# Mutating an antibody Fv against a putative pre-16S rRNA nuclease

The binder, an antibody Fv, covered a surface of strands, loops and flanking helices on a putative pre-16S rRNA nuclease from Candidatus Azambacteria. The heavy chain lay mainly over the edge of the strand region, while the light chain reached across it to arginine-bearing helices. All structures and effects on binding were computed by a predictive model, not measured.

Target sequence: MKYLGIDYGEKRIGIAVSDDNGMIAFPHATIENISSTLAEIKKICDAEKPVQIVIGMPMLIGEVSPFMRTIRMFGDALARFVQIPVVYENEIFTTKMATRDGAKKNTLDQSSAALILQSWIDRNRKKE

Starting design: VH: QVQLVQSGGGVVQPGRSLKLSCLASGYTLTSYHMNWVKQRPGRGLEWIGRIFFARGATHYNQDFKDRFTISRDKSKNTLYLQMNSLRPEDTAVYYCARQGPTYFDDWGQGTLVTVSS VL: DIQMTQSPSTLSASVGDRVTITCKASENIIDQVSWYQQKPGKAPKLLIYGADTLHTGVPSRFSGSGSGTDFTLTISSLQPDDFATYYCGQSYGLPSTFGQGTKVEVK

Numbering is sequential along each chain. Binder residues are labelled heavy or light, and all others belong to the target.

## Heavy serine 31 to valine, light asparagine 28 to valine

Heavy Ser31, in CDR-H1, rested against Gln83, and light Asn28, in CDR-L1, grazed Met59 and Asn90. The modelled interface improved over the start, making this design the running best. Heavy Val31 reached Ile84 and Pro85 as well as Gln83, and light Val28 packed against Met59. Both valines probably suited these nonpolar neighbours, although their contributions could not be separated.

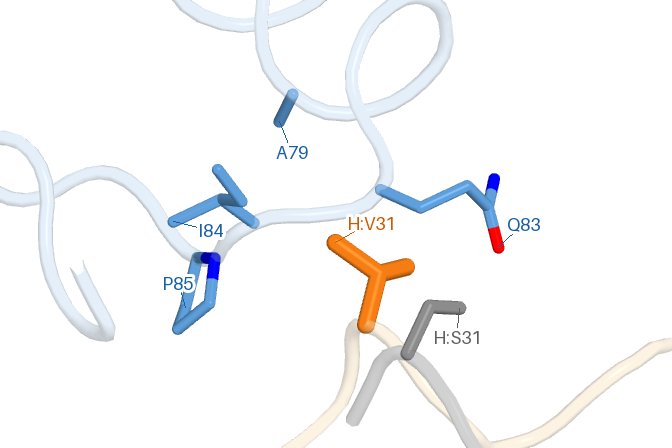
Heavy serine 31 to valine near Gln83, Ile84 and Pro85, with the old side chain gray, the new one orange and target residues blue. Only one of the repeated predictions is pictured each time, with dashes for its possible hydrogen bonds; some don't hold up in repeat predictions, and the text doesn't count them.

## Heavy threonine 30 to serine, light leucine 94 to tryptophan

Heavy Thr30 hydrogen-bonded to Gln83, while light Leu94, in CDR-L3, brushed Lys127. The pair was expected to reduce affinity and was dropped. Light Trp94 lay against Asn124 and Lys127, with a backbone hydrogen bond to Asn124, but heavy Ser30 held no lasting contact. Losing the Gln83 bond may have outweighed the added packing.

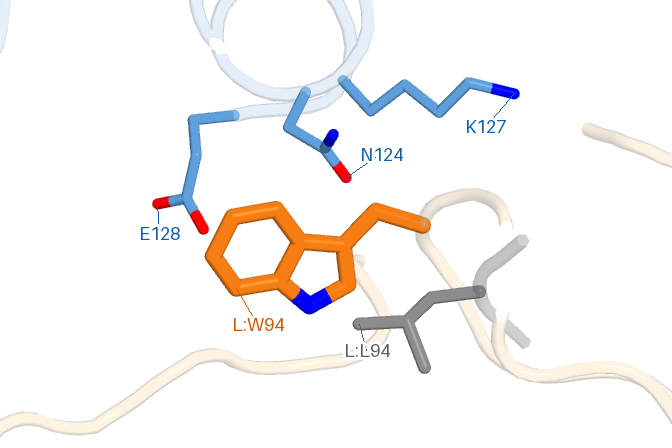
Light leucine 94 to tryptophan, with Asn124, Lys127 and Glu128.

## Light isoleucine 30, glycine 50 and threonine 53 to serine, light tyrosine 92 to histidine

Light Ile30 packed against Met57, Met59 and Asn90. In CDR-L2, light Thr53 and the backbone of light Gly50 hydrogen-bonded to Arg72, while light Tyr92 bonded to the Asn90 backbone and Arg123. These mutations were predicted to destabilize the complex severely and were discarded. No reliable pose emerged, perhaps because smaller, polar side chains stripped away too much packing.

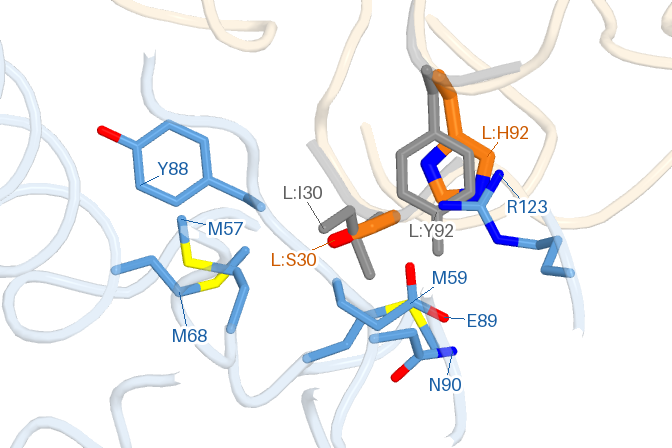
Light isoleucine 30 to serine and tyrosine 92 to histidine, overlaid on the earlier pose near Met57, Met59, Asn90 and Arg123.

## Light isoleucine 30 to leucine, light glycine 50 to phenylalanine

This design altered the same methionine contact at light Ile30 and the Arg72 partner light Gly50. The modelled interaction became far weaker, leaving the running best unchanged. The binder could not be placed with confidence. Leucine retained nonpolar character but changed the branching, and a phenyl ring may have crowded Arg72. Either could have been responsible.

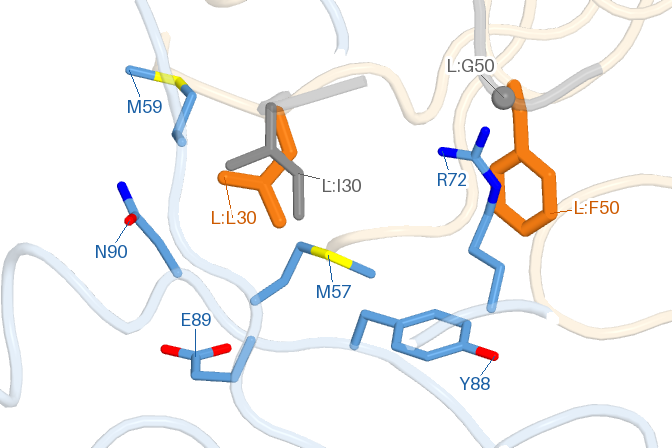
Light isoleucine 30 to leucine and glycine 50 to phenylalanine, with Met57, Met59 and Arg72.

## Heavy threonine 30 to serine, heavy glycine 100 and light glycine 93 to aspartate, light leucine 94 to tryptophan

Heavy Thr30 bonded to Gln83, and heavy Gly100, in CDR-H3, had no stable partner. Light Gly93 and light Leu94 only skimmed Arg123 and Lys127, respectively. The combination was predicted to boost binding and became the running best.

Heavy Asp100 formed a salt bridge with Arg80, and light Asp93 formed one with Arg123. Light Trp94 packed against Lys127 and bonded to it through its own backbone, while heavy Ser30 again lacked a partner. Because the serine and tryptophan alone had fared worse, one or both aspartates evidently tipped the balance, probably by complementing the positive charges.

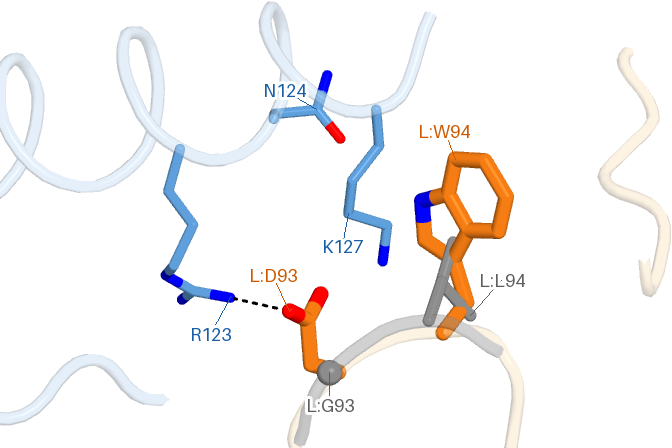
Light leucine 94 to tryptophan and glycine 93 to aspartate, with Arg123, Asn124 and Lys127.

## Light valine 28 to tyrosine, light threonine 53 to alanine

Light Val28 sat against Met59, and light Thr53 hydrogen-bonded to Arg72. The modelled interface deteriorated, so neither mutation was kept. Light Tyr28 still met Met59, but light Ile30 lost Met59 and Tyr88, and light Ala53 scarcely reached Arg72. The missing hydroxyl, or displacement by the larger ring, could explain the decline.

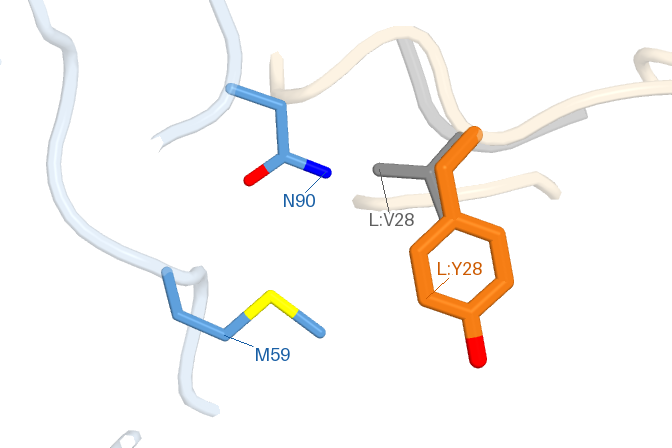
Light valine 28 to tyrosine, with Met59 and Asn90.

## Heavy threonine 102 to isoleucine, light aspartate 31 to glutamate

Heavy Thr102 packed against Tyr88, while light Asp31 touched Met68 and paired with Arg72. The mutations were expected to reduce affinity sharply and were set aside. Both new residues kept those contacts, and light Glu31 added Val64. However, light Gly50 and light Asp52 lost their bonds to Arg72, and light Ile30 lost Tyr88. The longer acid may have disturbed the network around Arg72, though the isoleucine could also have contributed.

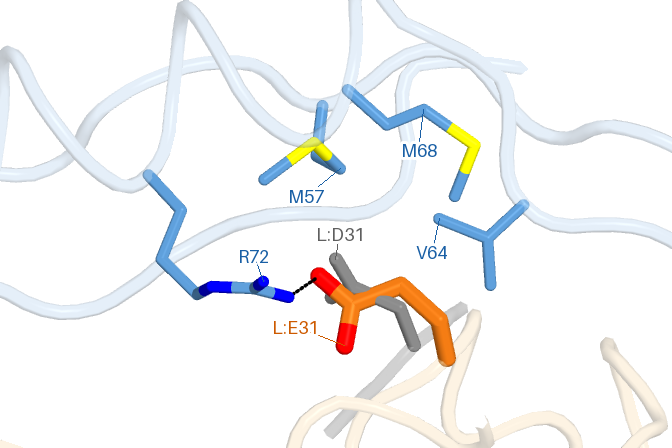
Light aspartate 31 to glutamate, with Val64, Met68 and Arg72.

## Heavy proline 101 to arginine, light aspartate 52 to asparagine

Heavy Pro101 lay against helix residues Asp76 and Ala79. Light Asp52 touched Val64 and formed salt bridges with Arg69 and Arg72. Predicted binding diminished greatly, and the running best stood. The model found no dependable pose. Neutral asparagine could not form those salt bridges, and the added arginine may have been repelled by nearby Arg80.

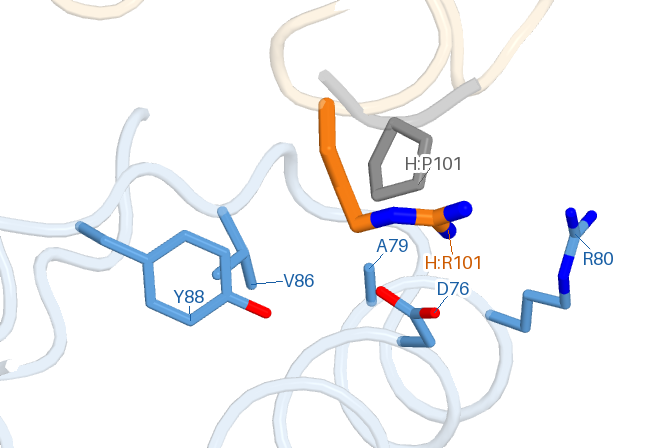
Heavy proline 101 to arginine, with Asp76, Ala79 and Arg80.

## Light aspartate 52 to tryptophan, light tyrosine 92 to isoleucine

Light Asp52 bridged Arg69 and Arg72, and light Tyr92 hydrogen-bonded to the Asn90 backbone. Replacing them made the modelled interaction much weaker, and the design was abandoned. Its placement was uncertain, plausibly because it lacked both the negative charge and the tyrosine hydroxyl.

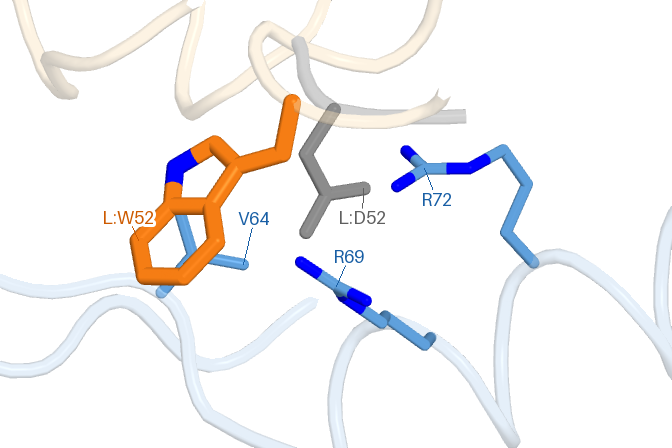
Light aspartate 52 to tryptophan, with Val64, Arg69 and Arg72.

## Heavy arginine 55 to aspartate, light tyrosine 49 to phenylalanine, light aspartate 52 to threonine, light proline 95 to aspartate

Heavy Arg55, in CDR-H2, packed against Val51, and light Asp52 paired with its two arginines. Light framework Tyr49 grazed Arg72 and Asp76, and light Pro95 grazed Lys127. A large destabilization of the complex was predicted, so none was carried forward. No trustworthy pose resulted. Loss of the charge at light position 52 was again a likely factor, though not an isolated one.

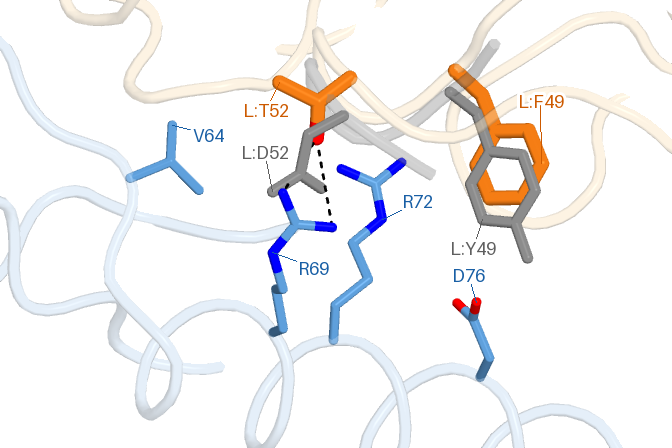
Light aspartate 52 to threonine and tyrosine 49 to phenylalanine, with Arg69, Arg72 and Asp76.

## Heavy valine 31 to proline, heavy phenylalanine 52 to tyrosine

Heavy Val31 contacted Gln83, and heavy Phe52 rested on Pro85. The mutations were expected to enhance affinity, and the design became the running best. Heavy Pro31 kept Gln83, while heavy Tyr52 packed against Val51 and Pro85 and hydrogen-bonded to the Gln83 backbone. Heavy Arg55 also gained a bond to the Lys49 backbone. The new hydroxyl probably anchored the ring, and proline may have steadied CDR-H1.

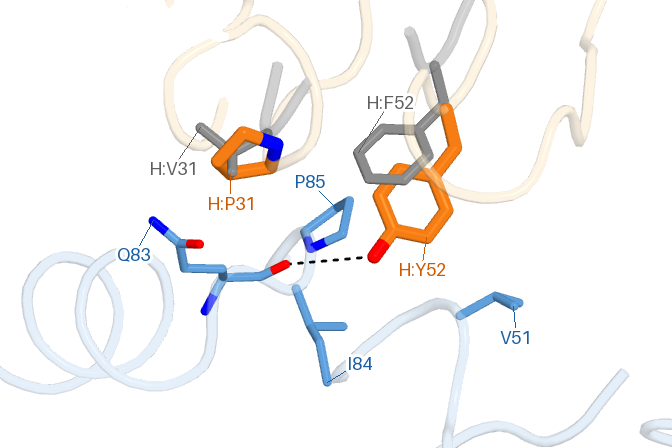
Heavy phenylalanine 52 to tyrosine and valine 31 to proline, with Val51, Gln83 and Pro85.

## Heavy proline 31 to valine, heavy proline 101 to threonine

Heavy Pro31 touched Gln83, and heavy Pro101 touched Asp76. The modelled interaction weakened, so both prolines were retained. Heavy Val31 still met Gln83, but heavy Thr101 merely brushed Val86. The bonds from heavy Tyr52 and heavy Arg55 to the target backbone disappeared, as did heavy Thr102's contact with Tyr88. One or both prolines may have held the loops in register.

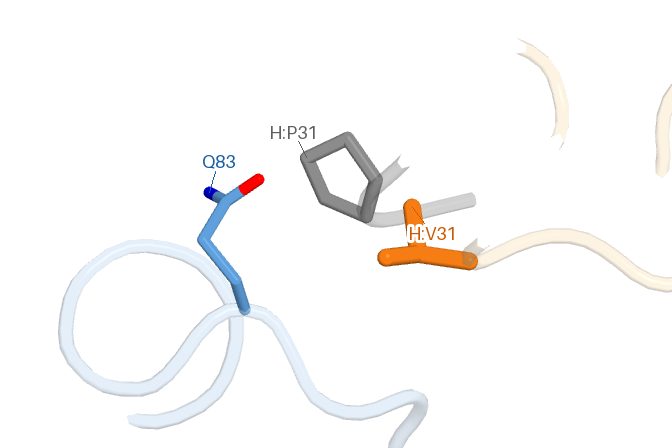
Heavy proline 31 to valine, with Gln83.

## Heavy proline 31 to leucine, light aspartate 93 to glutamate

Heavy Pro31 packed against Gln83, while light Asp93 formed salt bridges with Arg123 and Lys127. This pair was predicted to diminish binding and was not adopted. Heavy Leu31 kept Gln83, but light Glu93 paired only with Arg123. Heavy Tyr52 lost Val51, and heavy Arg55 lost Lys49. The shorter acid may have fitted better between the two charges, and removing proline may again have shifted the heavy chain.

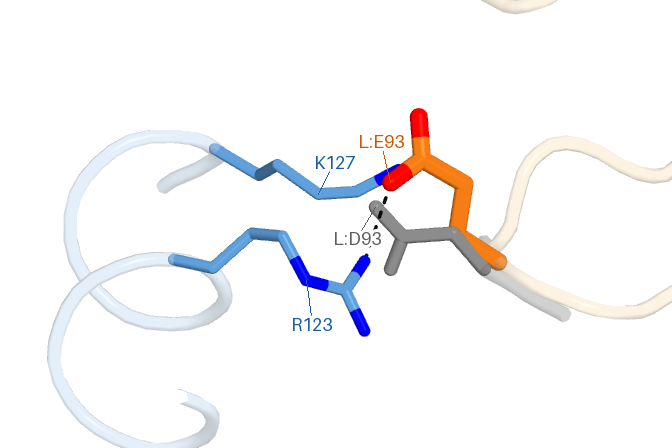
Light aspartate 93 to glutamate, with Arg123 and Lys127.

## Heavy histidine 33 to threonine, light valine 28 to methionine, light aspartate 31 to glycine, light tyrosine 92 to threonine

Heavy His33 lay on Pro85 and light Val28 on Met59. Light Asp31 paired with Arg72, and light Tyr92 packed against Glu89, Asn90 and Arg123. The modelled interface deteriorated drastically, and the mutations were rejected. The model could not settle on a pose, possibly because two rings and a salt bridge had been removed together.

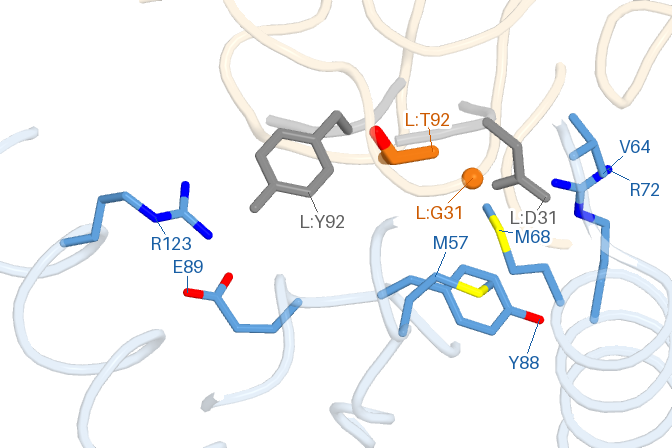
Light tyrosine 92 to threonine and aspartate 31 to glycine, with Arg72, Glu89 and Arg123.

## The best design and what the predictions favored

The best design carried heavy Ser30, Pro31, Tyr52 and Asp100 and light Val28, Asp93 and Trp94. It had a confidently modelled interface and was predicted to bind far better than the start.

Final design: VH: QVQLVQSGGGVVQPGRSLKLSCLASGYTLSPYHMNWVKQRPGRGLEWIGRIYFARGATHYNQDFKDRFTISRDKSKNTLYLQMNSLRPEDTAVYYCARQDPTYFDDWGQGTLVTVSS VL: DIQMTQSPSTLSASVGDRVTITCKASEVIIDQVSWYQQKPGKAPKLLIYGADTLHTGVPSRFSGSGSGTDFTLTISSLQPDDFATYYCGQSYDWPSTFGQGTKVEVK

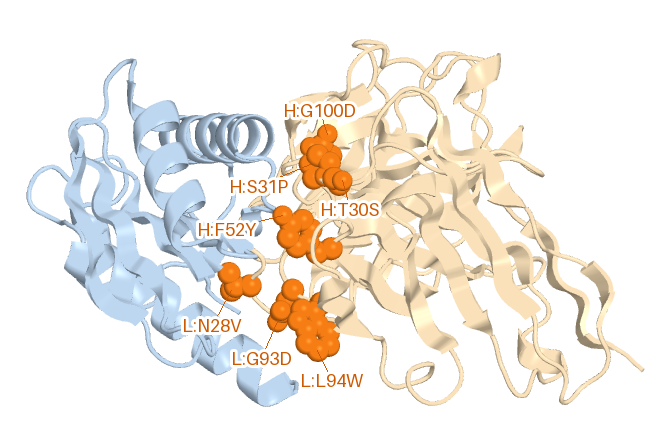
The final complex, with the target pale blue, the binder pale orange and side chains that differ from the start as orange spheres.

The predictions favored short acids facing the target's basic helices: light Asp31 and light Asp52 at the Arg69 and Arg72 patch, supported by light Gly50 and light Thr53, and light Asp93 between Arg123 and Lys127. The salt bridge from heavy Asp100 to Arg80 was absent from the final model, leaving its role less certain.

Elsewhere, they favored branched nonpolar residues at light positions 28 and 30 against the Met57 and Met59 patch, and tyrosines at heavy 52 and light 92 that both packed and bonded to the target backbone. Prolines suited heavy positions 31 and 101.

The predictions argued against neutralizing light Asp52, lengthening light Asp31 or light Asp93, and replacing light Ile30, Gly50 or Tyr92. Because mutations always came in groups, each of these single-position preferences remained an inference.